# Nanobody substitutions against Cas2

The target is the CRISPR-associated endoribonuclease Cas2 from Actinomycetes.

Target sequence: MIYIIAYDIADNKRRLRVAKTLESWGYRIQESVFQLRLDTATLARVRSALAALISDVEDVIHIYPICSSCADRADILGAAIALDDVGLCRGVW

Starting nanobody, numbered sequentially along the chain: QVQLVESGGGLVQAGGSLRLSCAVSGRTSDLEHVGWFRQAPGKEREFVAGISLLFGRTYVADSAKGRFTISRDNAKNSVYLQMDSLKPEDTALYYCAAGLILLRTARLDEDDVDYWGQGTQVTVSS

Structure prediction before any mutation:
Amino acid sequence: MIYIIAYDIADNKRRLRVAKTLESWGYRIQESVFQLRLDTATLARVRSALAALISDVEDVIHIYPICSSCADRADILGAAIALDDVGLCRGVW
Amino acid sequence: QVQLVESGGGLVQAGGSLRLSCAVSGRTSDLEHVGWFRQAPGKEREFVAGISLLFGRTYVADSAKGRFTISRDNAKNSVYLQMDSLKPEDTALYYCAAGLILLRTARLDEDDVDYWGQGTQVTVSS
């Protein structure tokens, strides 16, 4: 399943660590937005790890599941950074 | 809190072997990785090897690839670094490191580490 993960994190160190976690598991599509392609068990582990990195009073993370047919209809407008089939299309895990 | 206690360091001749141990204790349920860094005199601390606790995946730095092996024993809450074919350039203070960040690879940077051991000296004579 594809997940869109967006975050707003107040502290620079916490923000960099959240970003590094997400870069290890997916692709940055905007400054604070990532696309991940994960199974349910791996998402649960990623969710738990992110919760351990953030402040529950200052920070927020949103996780949106995207069905396969909906992901296929996604539009990308403007300057696309060099993304391969793994990132925005049906890529390799 | 998590505590890391290294052991197994010492003096060895080139070509020899040592096995370093890291005993991991405390609140270990949130740890995602354990690994080894080393710091030679006058140099920056560098990554040696790491293991992902979730997947058992390992990564060994290029300088040690084929010579060093990282493993763990869940029953003893310990992580081991087996060092074979030791060279004088392996002489360093070796640190056990552990962290909470979940990475797909077992390769770690210092910024990925939340807990450090005190270090154990490894000296390889020529």

All structures and binding effects described here are predicted by computation, not measured in a laboratory.

## Trial 1: I101F

What happens when the binder's I101, in CDR3, becomes an aromatic phenylalanine?

Prediction: Binding is reduced. I101 packs against the target's R17 and K20, whose long carbon stems can support a hydrophobic neighbour. With F101, the complex cannot be modelled reliably, so the new contacts are unknown. A rigid ring may fit these stems less well. The starting design remains the current lead.

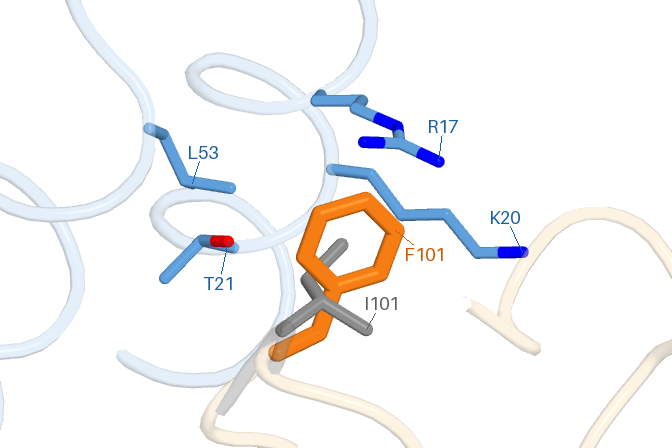
I101F near target R17, K20, T21 and L53, with the old side chain gray, the new one orange and target residues blue. Each close-up shows one of several predicted models, with close polar atoms joined by dashes; only those that persist from model to model count as bonds in the text.

## Trial 2: D112Y

How does the binder fare with tyrosine in place of D112 in CDR3?

Prediction: The substitution reduces binding. D112 rests against the target's K20 and forms a salt bridge with it. The variant has no dependable placement on the target, but tyrosine is neutral, so losing that charge pairing is a likely cause. D112 stays.

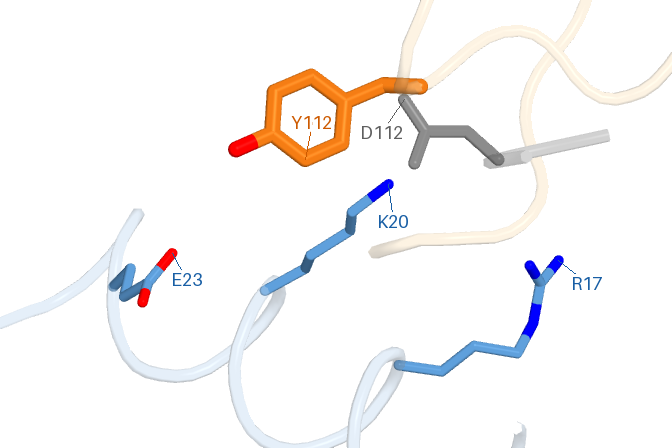
D112Y shown with target R17, K20 and E23.

## Trial 3: L103S

What follows from exchanging L103 in CDR3 for a small, polar serine?

Prediction: Reduced binding follows. L103 lies against the target's K20 and S24, both helical residues. How the serine variant would sit is uncertain, though its short side chain probably cannot cover the surface that leucine does. Leucine is retained.

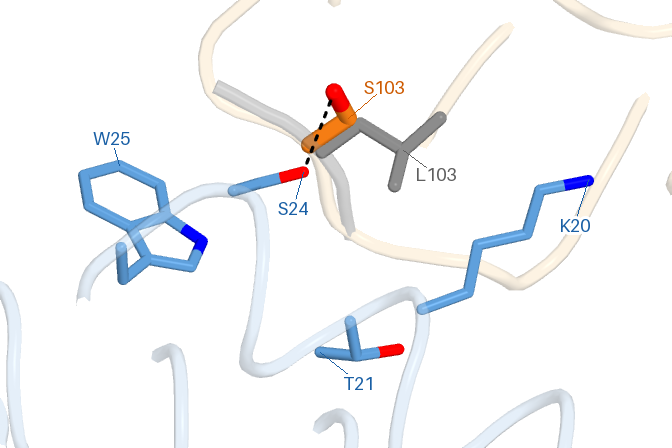
L103S beside target K20, T21, S24 and W25.

## Trial 4: I101A

What is the effect of trimming the binder's I101 to alanine?

Prediction: Binding is reduced relative to the current lead. A single methyl group is unlikely to reproduce isoleucine's packing on the target's R17 and K20, and no trustworthy bound arrangement emerges. Since phenylalanine also does worse, the position seems to need a particular size and shape. I101 stays.

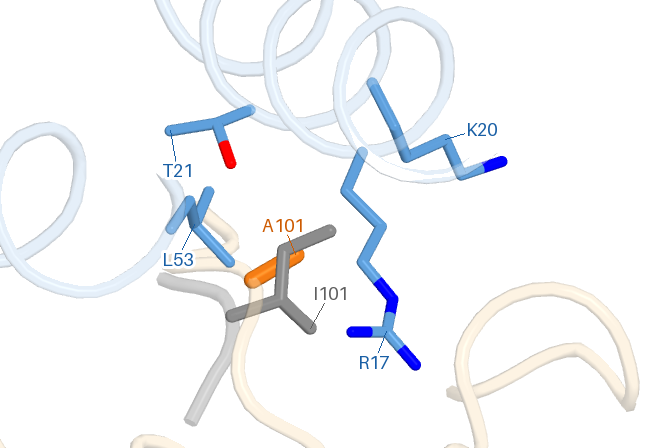
I101A with target R17, K20, T21 and L53.

## Trial 5: E32Q

How does the design respond when E32 in CDR1 becomes its neutral counterpart, glutamine?

Prediction: Binding is greatly improved. E32 forms a salt bridge with the target's R45, whereas Q32 only grazes A49. These contacts alone do not explain the gain. One possibility is that shedding water from a charged glutamate here costs more than the salt bridge repays. The E32Q design becomes the current lead.

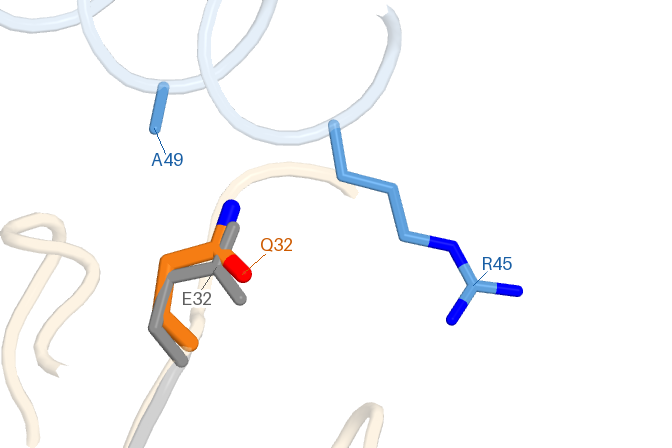
E32Q near target R45 and A49.

## Trial 6: F55L

What does replacing the ring of F55 in CDR2 with leucine do?

Prediction: It leaves binding essentially unchanged. In the current lead, F55 packs against the target's W25 and R45, while L55 keeps only the W25 contact. This suggests that hydrophobic cover for the tryptophan is enough, with or without an aromatic ring. F55L is not carried forward.

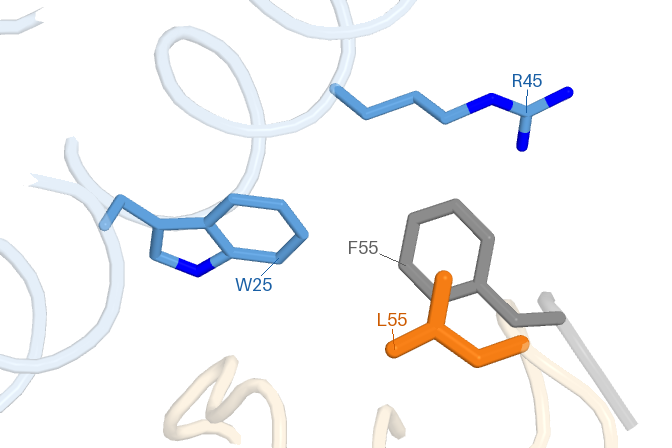
F55L alongside target W25 and R45.

## Trial 7: I101V

What happens when the binder's I101 loses one carbon to become valine?

Prediction: Binding is sharply reduced. In the current lead, I101 packs on the target's K20, and V101 touches R17, K20 and T21. The wider set of contacts does not account for the loss. Perhaps the loop shifts toward the helix to seat the shorter side chain, disturbing its fit elsewhere. Isoleucine is kept, having outperformed phenylalanine, alanine and valine.

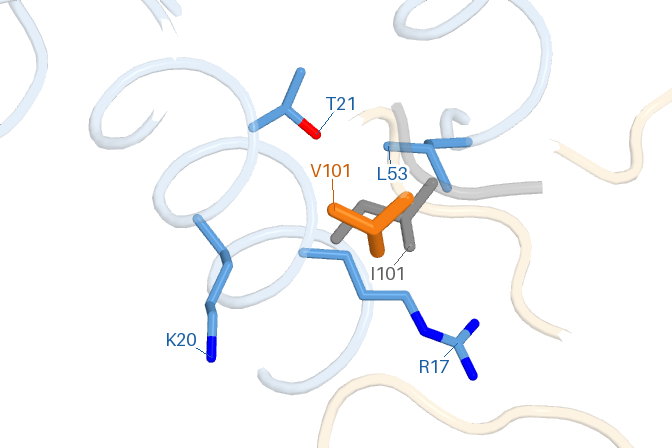
I101V among target R17, K20, T21 and L53.

## Trial 8: R104P

How does proline perform in place of R104 in CDR3?

Prediction: The result is greatly reduced binding. R104 hydrogen-bonds through its backbone to the target's S24 and packs against W25. The variant gives no reliable complex to inspect. Proline lacks a backbone NH and restricts the shape of a loop, and either property could disrupt the bond to S24. R104 remains.

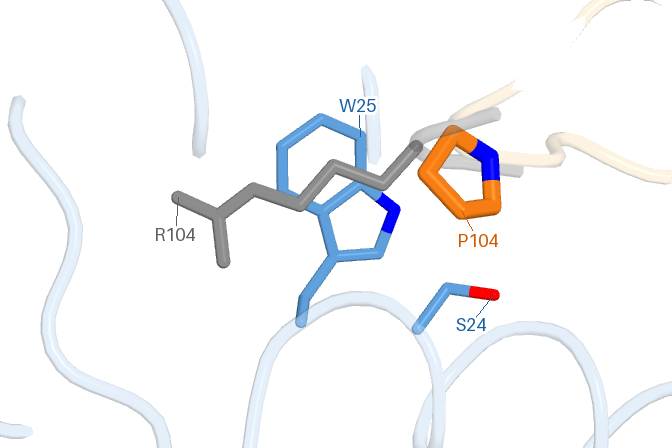
R104P next to target S24 and W25.

## Trial 9: D112P

What comes of placing proline at the binder's D112?

Prediction: Binding is heavily reduced. The aspartate's salt bridge with the target's K20 is impossible for proline, and the variant's position on the target is unresolved. Proline may also distort CDR3, but it shares the loss of negative charge with tyrosine, which makes that the simplest explanation for both results. The current lead keeps D112.

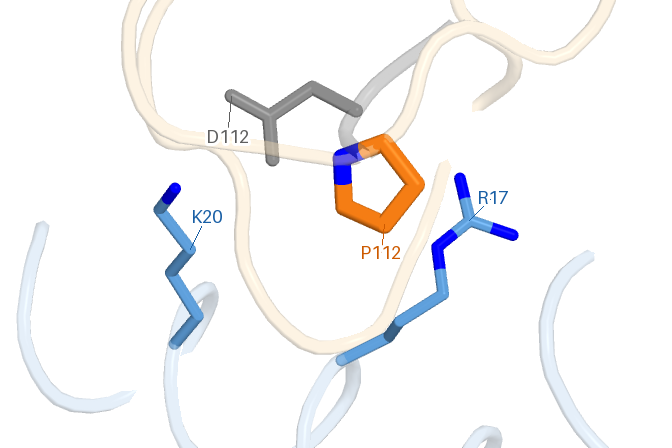
D112P with target R17 and K20, the variant overlaid on the earlier design's pose.

## Trial 10: D114G

What if D114, near the end of CDR3, becomes glycine?

Prediction: A large reduction in binding results. D114 forms a salt bridge with the target's R17, and with G114 no bound arrangement can be assigned with confidence. Glycine both removes the charge and loosens the backbone, so this trial alone cannot separate the two effects. The substitution is dropped.

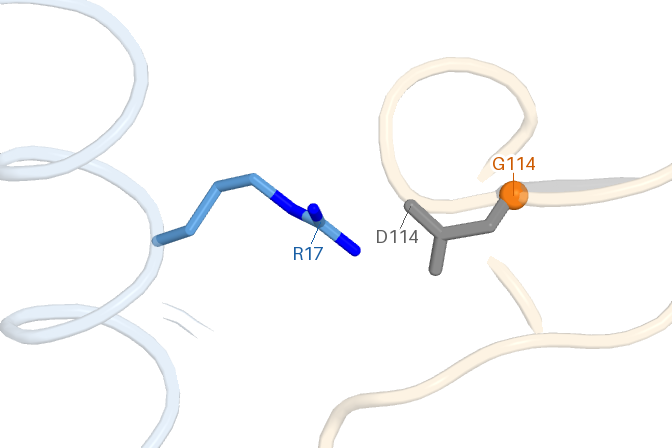
D114G with target R17, the variant overlaid on the earlier design's pose.

## Trial 11: D109S

How does serine compare with the aspartate at D109 in CDR3?

Prediction: With serine, binding is strongly reduced. D109 makes a salt bridge with the target's K20, which S109 only brushes. The binder's L103 also loses its packing on K20, while I101 gains a contact with T21. D109 may therefore help hold the lysine where the rest of the loop can use it, a job that D112 apparently cannot do alone. D109 is retained.

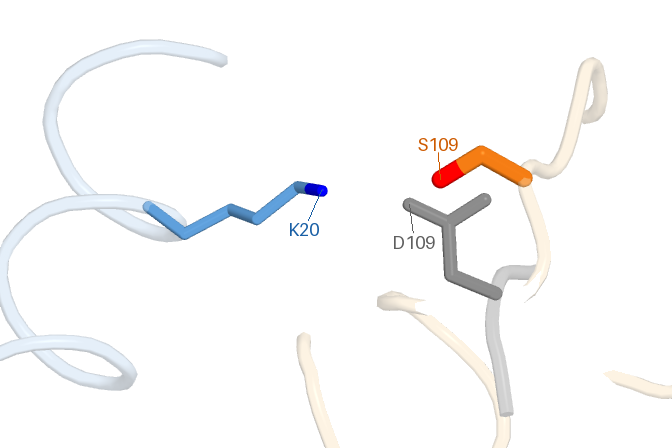
D109S beside target K20.

## Trial 12: L100T

What is the effect of turning L100 in CDR3 into a smaller, more polar threonine?

Prediction: Binding is reduced. L100 lightly touches the target's R17, A49 and L53, and T100 keeps only the faint contact with R17. The binder's R104 gains packing on S24, without making up the difference. Even loose hydrophobic contact with A49 and L53 may be useful, or leucine may help shape the loop. L100 stays.

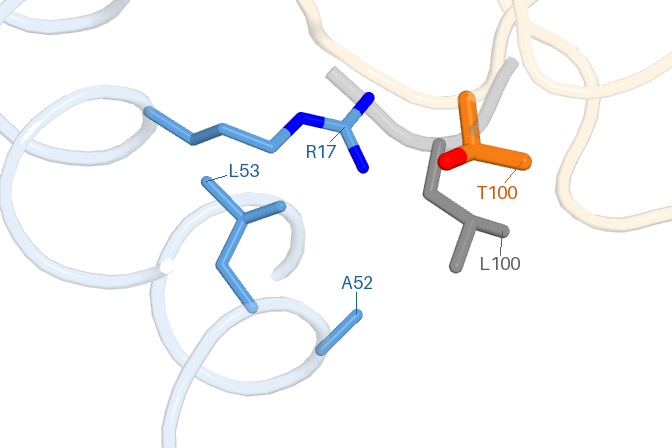
L100T near target R17, A52 and L53.

## Trial 13: D30W

How does the design fare when D30 in CDR1 becomes a bulky tryptophan?

Prediction: This substitution reduces binding. D30 and W30 both pack against the target's A52, so the contacts offer no clear reason. A small alanine gives a large ring little to lie on, and much of the tryptophan may be left exposed. The current lead retains D30.

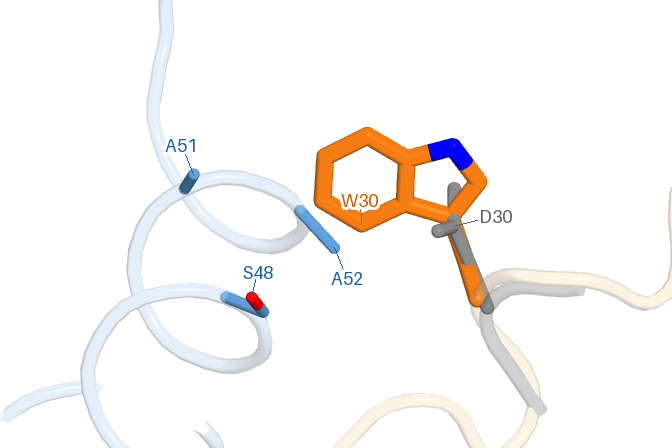
D30W with target S48, A51 and A52.

## Trial 14: D114S

What happens with a polar but uncharged serine at the binder's D114?

Prediction: Binding is greatly reduced. The salt bridge to the target's R17 gives way to a glancing contact, and the binder's I101 picks up packing on T21. Serine does not loosen the backbone as glycine does, yet both cause a large loss, which points to the missing charge. D114 is kept.

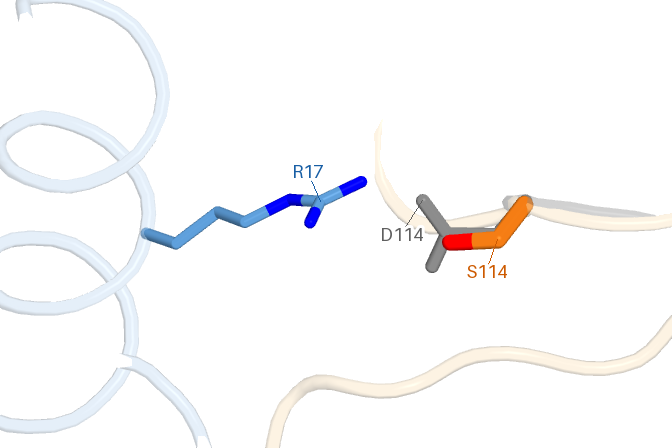
D114S with target R17, the earlier binder overlaid on the new pose.

## Trial 15: L54F

What follows from enlarging L54 in CDR2 to phenylalanine?

Prediction: Binding is improved. Both residues pack on the target's R45, but the neighbouring contacts change. The binder's Q32 now hydrogen-bonds to R45 and packs on A49, and F55 gains packing on T42. An aromatic face suits arginine's flat, charged end, and it may steady R45 and seat CDR1 and CDR2 more closely against that helix. The E32Q/L54F design becomes the current lead.

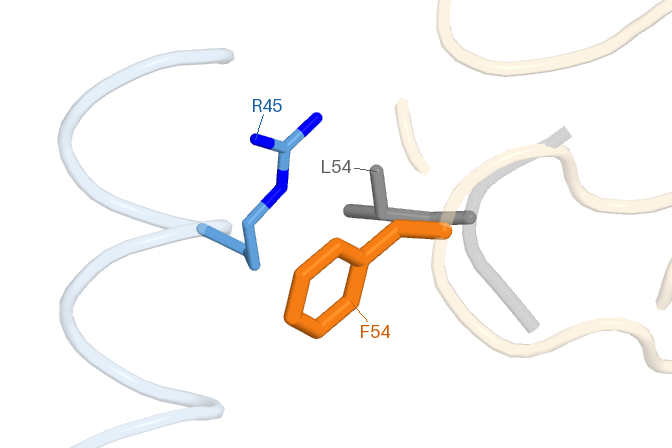
L54F alongside target R45.

## Trial 16: R104P

How does R104P in CDR3 behave in a binder that carries E32Q/L54F?

Prediction: Binding is again much reduced. In the current lead, R104 packs on the target's W25 and makes two hydrogen bonds with S24, one from its own backbone and one to the serine's backbone. P104 packs on S24 and W25 but makes neither bond.

The change also spreads. The binder's Q32 loses its packing on A49, F55 on T42 and L103 on K20, while I101 gains T21. The hydrogen bonds thus appear to help position the whole binder. R104 stays.

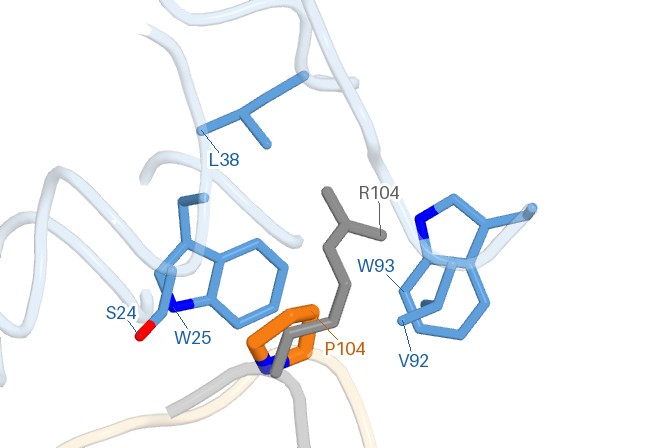
R104P with target S24, W25, L38, V92 and W93.

## Trial 17: D111E

What does lengthening D111 in CDR3 to glutamate do?

Prediction: Binding is effectively unchanged. D111 makes only a slight contact with the target's R17, whereas E111 reaches K20 and forms a salt bridge. That lysine already pairs with the binder's D109 and D112, so a third acidic partner may have little to add. D111E is not carried forward.

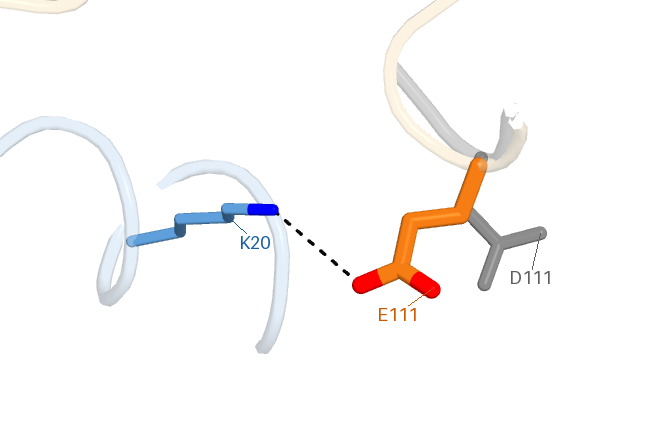
D111E near target K20.

## What the predictions favor

The best design overall is E32Q/L54F. Its predicted binding is greatly improved over the start, and its interface is modelled with confidence.

Final sequence: QVQLVESGGGLVQAGGSLRLSCAVSGRTSDLQHVGWFRQAPGKEREFVAGISLFFGRTYVADSAKGRFTISRDNAKNSVYLQMDSLKPEDTALYYCAAGLILLRTARLDEDDVDYWGQGTQVTVSS

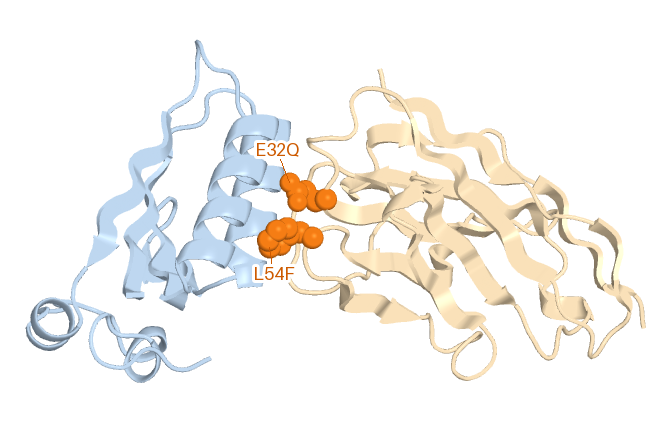
The final complex, with the target pale blue, the binder pale orange and the side chains that differ from the start as orange spheres.

The predictions favor an acidic CDR3 facing the target's R17 and K20. The binder's D114 pairs with R17, and D109 and D112 pair with K20. Every neutral replacement tried at these positions reduces predicted binding, while an extra salt bridge from position 111 brings no clear benefit.

The middle of CDR3 needs well-fitted hydrophobic side chains: leucine at 100, isoleucine at 101 against the target's K20, and leucine at 103 against K20 and S24. The binder's L102 packs on W25, R45, V46 and A49 and hydrogen-bonds through its backbone to W25. It looks central, although no trial tests it. R104 adds hydrogen bonds to S24 and packing on W25.

Around the target's R45, the predictions favor neutral partners, with glutamine at binder position 32 and phenylalanine at 54. Position 55 accepts either phenylalanine or leucine against W25.

The changes to avoid, on these predictions, are removing the charge at 109, 112 or 114, resizing I101, putting small polar residues at 100 or 103, and introducing proline at 104 or 112, tryptophan at 30 or glutamate at 32.